# Reading a nanobody interface on a TfoX/Sxy family protein

A lysine extends from a helix, with alanines and a leucine close by. It marks the mostly helical site studied here, on a TfoX/Sxy family protein from Pokkaliibacter; the sequence may be just one domain of that protein.

Target: MALLPNLGPKSAALLAAIGITQAEQIAELGAVGVYHRLEQAGMKVSLNLLWAMAAGLQQRHWTALTASEKARLLMELEEWREWQRMSHAAADSGDT

Starting nanobody (VHH): QVQLVESGGGLVQAGGSLRLSCAASGFTGSLQFVAWYRQAPGKEREWVAAIDLDDDDAKYADSVKGRFTISRDNAKNTVYLQMNSLKPEDTAVYYCYVANDDTYWGQGTQVTVSA

Computed backbone of the complex, before any changes:
Amino acid sequence: MALLPNLGPKSAALLAAIGITQAEQIAELGAVGVYHRLEQAGMKVSLNLLWAMAAGLQQRHWTALTASEKARLLMELEEWREWQRMSHAAADSGDT
Amino acid sequence: QVQLVESGGGLVQAGGSLRLSCAASGFTGSLQFVAWYRQAPGKEREWVAAIDLDDDDAKYADSVKGRFTISRDNAKNTVYLQMNSLKPEDTAVYYCYVANDDTYWGQGTQVTVSA
């Protein structure tokens, strides 16, 4: 069985490159958390991958996501991006 | 080069109406997903409305359902937000947001609703 529904071999290879090889890793971080890790690794990935993971965790085809579900996922992504900016500001606290 | 230009904001009395526009240019294909977000001073940004342009699936936050309508102009690469029965709590900067292969934000347009 594939890693998740909606994920093909190319997507699985990208996830494996950042150490994600099990469906429960995606479930634990959430689709947005995983997508953001791909961003942090410098990978340019389509938002279709975000939709695919979010729907796949619910055993749904990614084209079934509603506009409100997509908007919520994108808002979560902005929260992760904001958190990353705060974490960079806090990195100097480890000098000691 | 992708550009999003919001317009239509301003000052309006409670109970009034405004129509916001989001004109998009520089995309290599058709728009796929357009949303409106808003942010009031000292508050977190919140989702207002979205439309998936593949099937015209439009959705709204509970706080605006029945008052706001998202639509598009078939002749232009433009999405609108019709805002009716405006309330002071609708006061915010409204941002157009496009999600195709990448995400893009407009610069925002101020909406101020006076009591």

Every complex described here is a model, and every binding outcome is a prediction drawn from such models. Numbering runs sequentially along each chain, without an antibody scheme. All substitutions are in the binder, and each mutant is built on and compared with the working design, the best so far.

## V34->A and Y97->L

In CDR1, V34 has no steady target contact, while Y97 in CDR3 rests on target L74. Are V34->A and Y97->L bad news for predicted binding?

No, they are very good news, and this mutant becomes the working design. L97 still meets target L74, now joined by binder T103, while framework Y37 and W47 gain contacts with target A71 and R72, respectively. Smaller side chains may let the surfaces settle together, though neither substitution is tested alone.

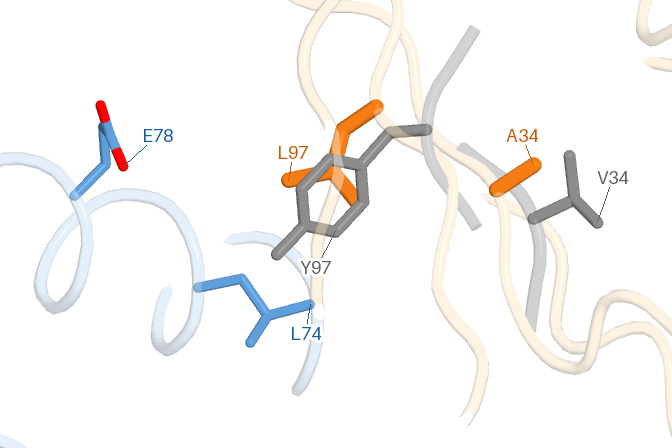
Y97->L and V34->A near target L74 and E78, with old side chains gray, new ones orange and target residues blue. These views use one predicted model apiece and draw its polar contacts as dashes; the description keeps to bonds found in a majority of the models.

## K59->N and D101->Y

K59 in CDR2 lies along target T66, A67 and S68; D101 in CDR3 grazes target L47. Do K59->N and D101->Y tighten or loosen the modelled complex?

They loosen it. N59 hydrogen-bonds to the backbone of target A67 and S68 but leaves T66, and Y101 still only grazes L47. The new bonds may not repay the loss of lysine's reach.

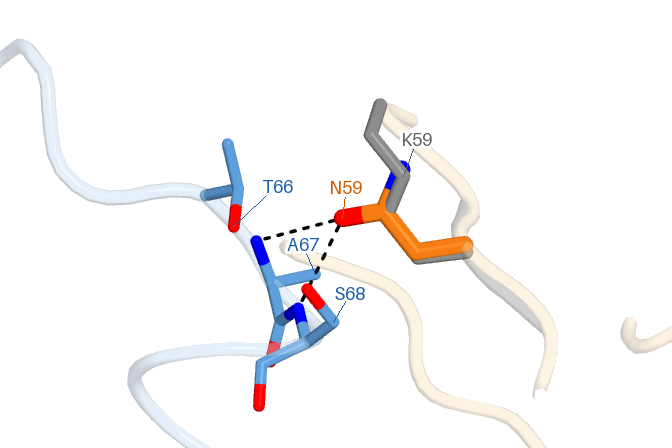
K59->N beside target T66, A67 and S68.

## A50->L and I51->R

In CDR2, A50 sits against target A67, which I51 just brushes. How do A50->L and I51->R alter the predicted interaction?

It is greatly diminished, and the model cannot place the binder reliably. Leucine may crowd a close approach, or arginine may disturb the nanobody's fold.

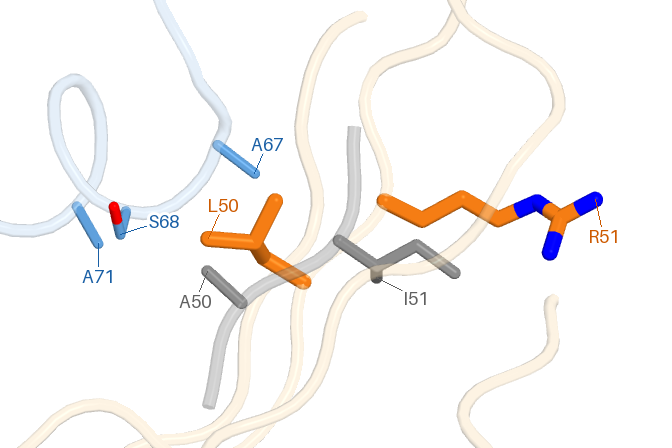
A50->L and I51->R near target A67, S68 and A71.

## F33->M and D101->G

F33 in CDR1 covers target A67, K70, A71 and L74; D101 skims target L47. Where does the mutant with F33->M and D101->G stand in predicted binding?

Far behind the working design. M33 retains only target K70 and A71, binder K59 loses A67, and G101 faintly touches S46 and L47. A flexible chain probably covers this patch less well than a flat ring.

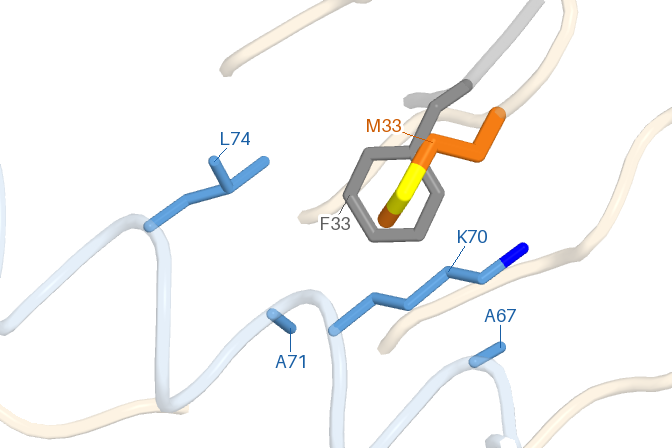
F33->M against target A67, K70, A71 and L74.

## F33->I and T103->E

F33 spans that same patch, while T103 contacts target L47 and L74 and hydrogen-bonds to R81. Is predicted binding worse or better with F33->I and T103->E?

Much worse, with no dependable binding geometry. Branched isoleucine may fit the ring's place poorly, and glutamate brings charge near the target's leucines.

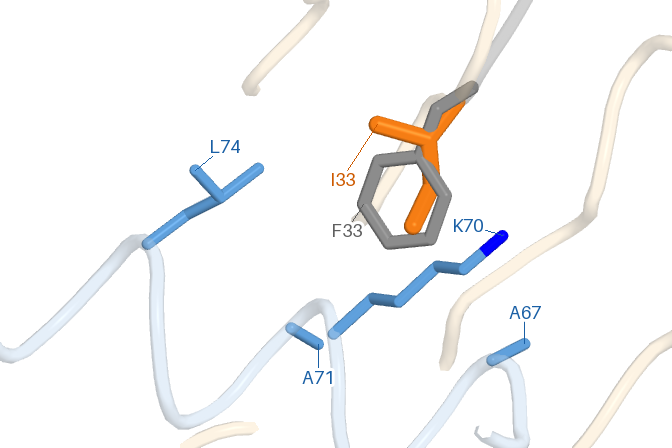
F33->I laid onto the earlier design's pose, with target A67, K70, A71 and L74.

## F33->Q and N100->D

F33 offers the target helix a nonpolar face, and N100 in CDR3 lightly touches target L47. Do F33->Q and N100->D spell trouble for predicted binding?

Yes, it weakens. Q33 hydrogen-bonds to target A67's backbone and touches K70 but gives up A71 and L74. Binder K59 loses A67, and D100 remains peripheral. A polar bond seems a poor trade for broad coverage.

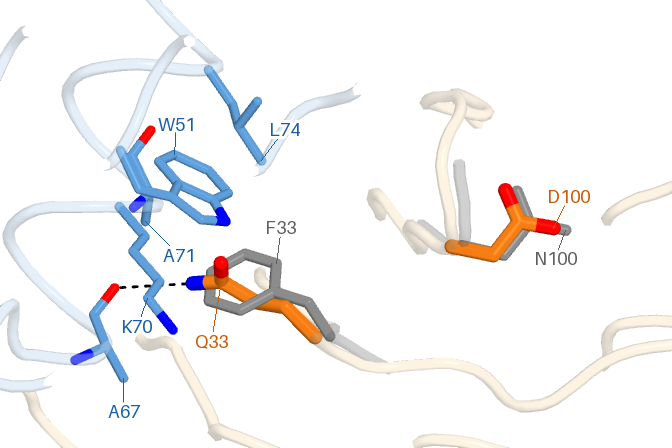
F33->Q and N100->D with target W51, A67, K70, A71 and L74.

## F33->Y and D57->E

F33 lies over target A67, and D57 in CDR2 hydrogen-bonds to that alanine's backbone. Is the modelled complex tighter or looser with F33->Y and D57->E?

Looser. Y33 keeps the ring's contacts and adds hydrogen bonds to the backbone of target A67 and A71. E57 keeps its bond and reaches target T66, though binder W47 loses R72. The contacts hardly explain the decline; burying a hydroxyl may carry a cost.

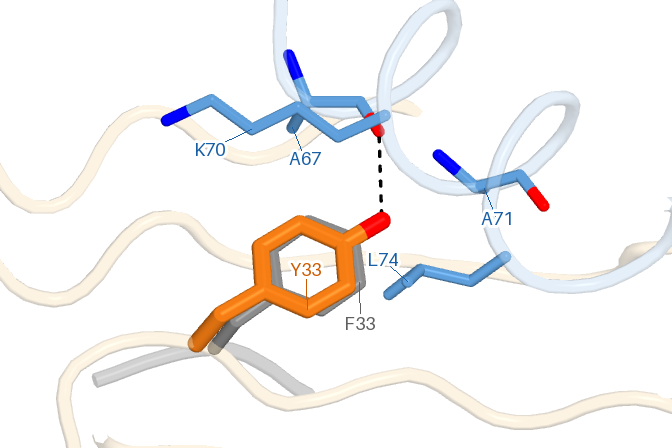
F33->Y over target A67, K70, A71 and L74.

## F33->W and D57->Y

Again the starting points are F33's helix contacts and D57's bond to target A67. What do F33->W and D57->Y do to the predicted interaction?

They diminish it sharply, leaving the binder's position uncertain. Both add bulk near target A67, where room may be scarce.

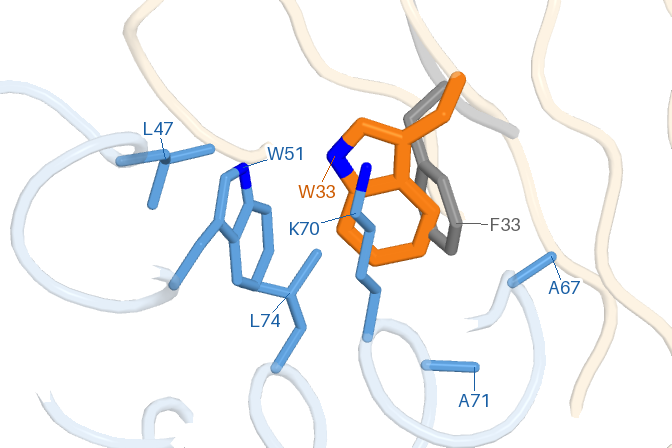
F33->W laid onto the earlier design's pose, with target L47, W51, A67, K70, A71 and L74.

## K59->F and L97->Y

K59 runs along target T66 to S68, and L97 meets target L74. Where do K59->F and L97->Y leave predicted binding?

Far behind the working design, without a trustworthy pose. Restoring tyrosine may undo the earlier close fit, and rigid phenylalanine may be unable to follow lysine's path.

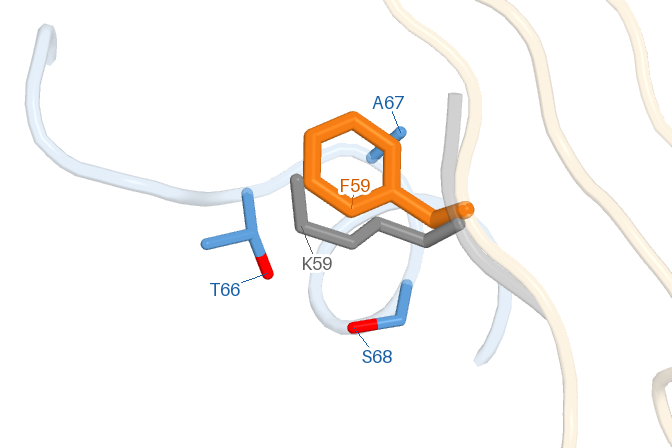
K59->F laid onto the earlier design's pose, with target T66, A67 and S68.

## D52->M and D57->I

D52 in CDR2 forms a salt bridge with target K70, the lysine introduced above, while D57 bonds to target A67. Do D52->M and D57->I make predicted binding better or worse?

Far worse, and no convincing complex emerges. Neither hydrophobic side chain can reproduce those polar links, a likely cause.

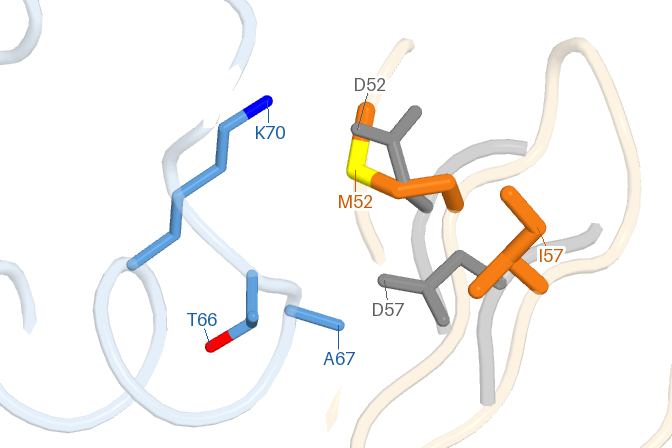
D52->M and D57->I laid onto the earlier design's pose, with target T66, A67 and K70.

## D56->G and L97->Y

D56 in CDR2 has no lasting target contact; L97 leans on target L74. Are D56->G and L97->Y bad news in the model?

Yes, very bad: the binder's placement becomes unreliable. Both mutants that restore Y97 fare poorly, which suggests that leucine suits this spot better.

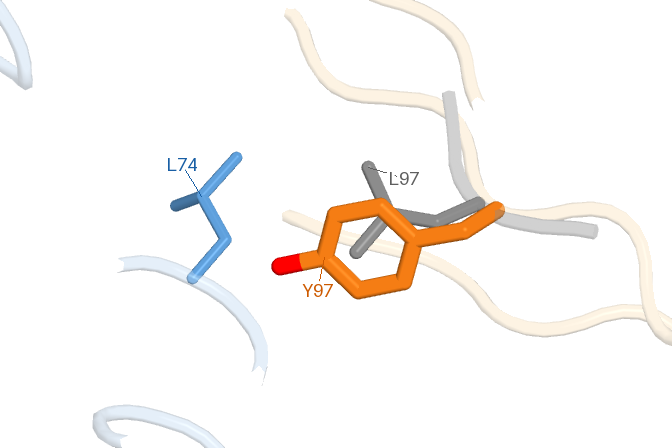
L97->Y beside target L74.

## D54->V and K59->R

D54 in CDR2 makes no steady contact, whereas K59 touches target T66, A67 and S68. Do D54->V and K59->R tighten or loosen the modelled complex?

They tighten it, giving a new working design. R59 touches the same residues and V54 stays clear of the target, so contacts do not explain the gain. Arginine's broader tip, or one less negative charge in the loop, may help.

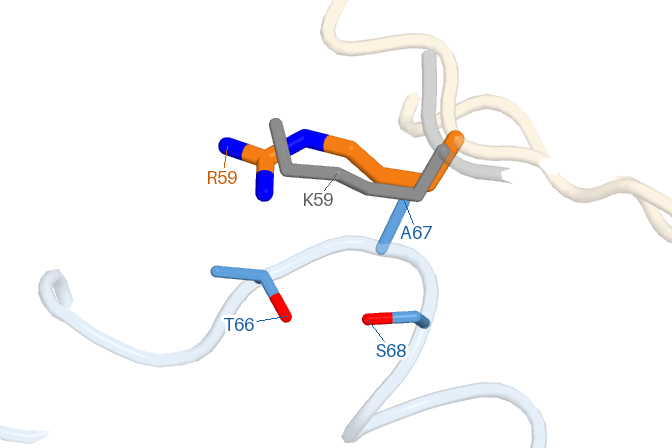
K59->R along target T66, A67 and S68.

## D52->G and R59->I

D52 pairs with target K70, and R59 stretches across target T66 to S68. How do D52->G and R59->I change the predicted interaction?

It is severely diminished, with no settled pose. Glycine cannot form the salt bridge and isoleucine lacks arginine's reach; either could be responsible.

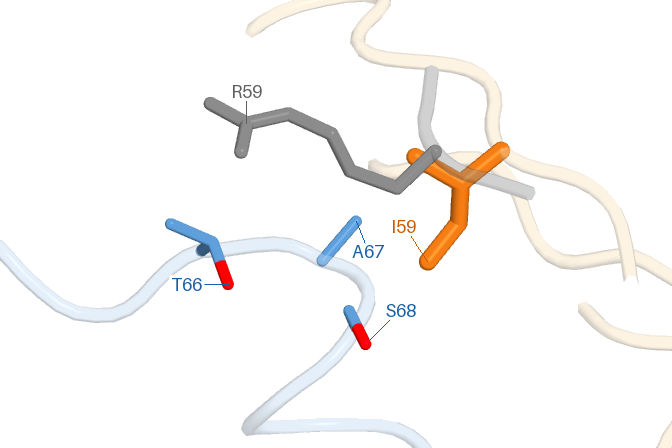
R59->I beside target T66, A67 and S68.

## D52->P and D57->H

These aspartates hold target K70 and the A67 backbone, respectively. How does the mutant with D52->P and D57->H compare in predicted binding?

It falls far behind, and the model finds no reliable arrangement. Both carboxylates disappear, and proline may also distort CDR2.

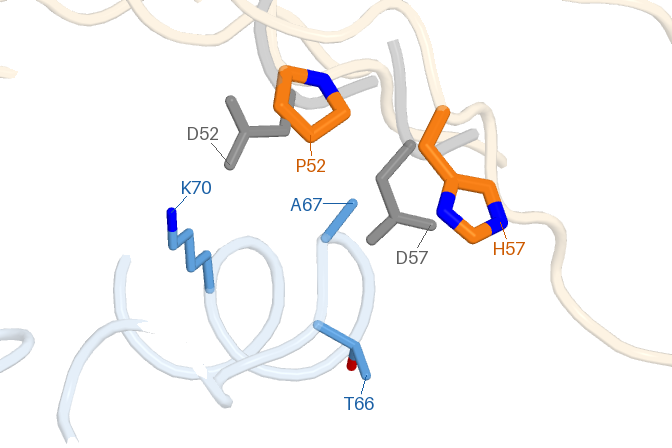
D52->P and D57->H laid onto the earlier design's pose, with target T66, A67 and K70.

## A50->F and R59->H

A50 and R59 both touch target A67, with R59 also covering T66 and S68. Is predicted binding worse or better with A50->F and R59->H?

Much worse, with the docking left in doubt. Like leucine earlier, phenylalanine may overfill position 50, although the shorter histidine could contribute.

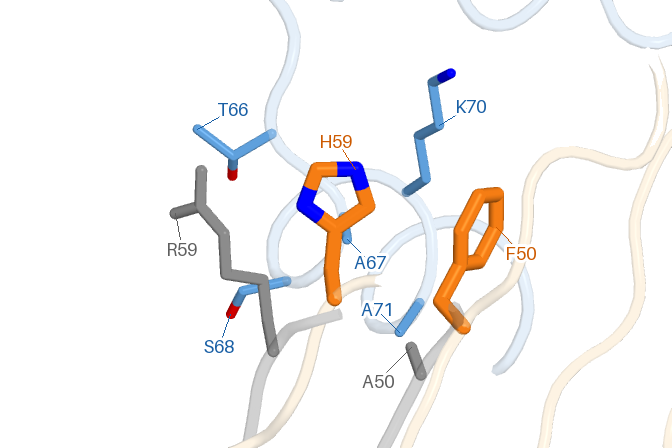
R59->H and A50->F near target T66, A67, S68, K70 and A71.

## D56->G and T103->Y

D56 has no steady partner, while T103 touches target L47 and L74 and hydrogen-bonds to R81. Are D56->G and T103->Y bad news for predicted binding?

No, they are good news, and both enter the working design. Y103 lies against target L47, L74, L77, E78 and R81, hydrogen-bonding to E78's side chain and backbone. Binder Q32 gains a hydrogen bond to target N48, and binder D101 a backbone bond to L47, although binder W47 loses R72. Since G56 makes no steady contact, tyrosine's wider coverage is the likelier cause, though it is not isolated.

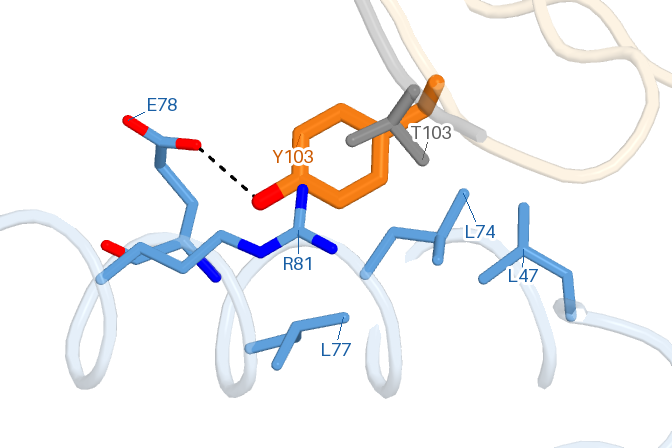
T103->Y among target L47, L74, L77, E78 and R81.

## I51->L and D101->E

I51 brushes target A67; D101 now touches target S46 and bonds backbone to backbone with L47. Do I51->L and D101->E tighten or loosen the modelled complex?

Neither appreciably, so the working design stays. L51 still brushes target A67, and E101 loses S46 but keeps the backbone bond, which needs no particular side chain.

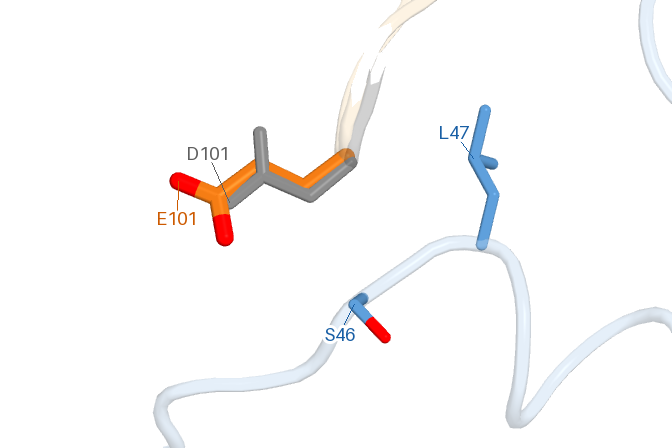
D101->E beside target S46 and L47.

## L97->N and D101->Y

L97 rests on target L74, and D101 adjoins target S46 and L47. How do L97->N and D101->Y affect the predicted interaction?

It is greatly diminished. Y101 preserves the aspartate's contacts, but N97 scarcely reaches target L74, and binder Q32 loses hydrogen bonds to target N48 and W51. Losing the leucine pairing is a plausible cause, though Y101 has now appeared in two weaker mutants.

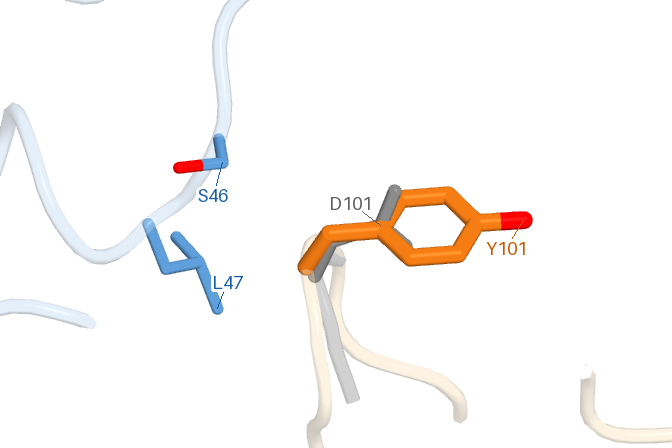
D101->Y beside target S46 and L47.

## What this target wants from a binder

The best design carries V34->A, D54->V, D56->G, K59->R, Y97->L and T103->Y. Its predicted binding is far better than the starting nanobody's, and its interface is modelled with confidence.

Final sequence: QVQLVESGGGLVQAGGSLRLSCAASGFTGSLQFAAWYRQAPGKEREWVAAIDLVDGDARYADSVKGRFTISRDNAKNTVYLQMNSLKPEDTAVYYCLVANDDYYWGQGTQVTVSA

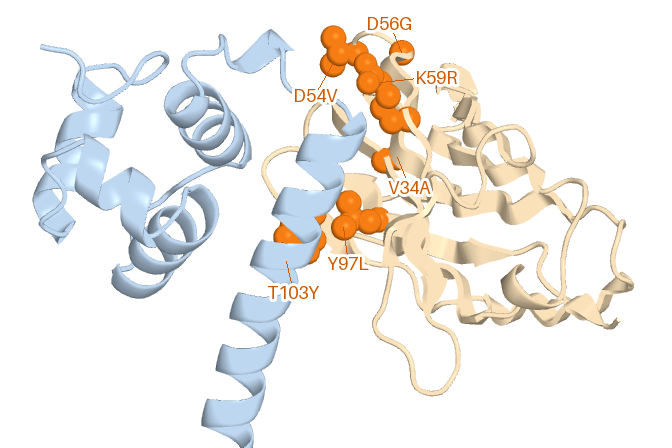
The final complex, with the target pale blue, the binder pale orange and side chains that differ from the start as orange spheres.

The predictions favor close nonpolar coverage of the target helix: phenylalanine at binder position 33 over target A67, K70, A71 and L74, a small alanine at 50, leucine at 97 against L74, and tyrosine at 103 reaching from L47 to R81. Around this core they favor binder D52 for target K70, D57 for the A67 backbone, and a long, positive side chain at 59.

In the final model, binder Y37, W47 and W105 add framework contacts, binder Q32 hydrogen-bonds to target N48 and W51, and binder D102 pairs with target R81, but none of these positions is varied.

Because substitutions come in pairs, individual blame remains an inference. Still, the predictions argue against replacing F33, enlarging A50, removing the aspartates at 52 and 57, shortening position 59, or putting tyrosine or asparagine at 97. Extra hydrogen bonds do not by themselves ensure better predicted binding.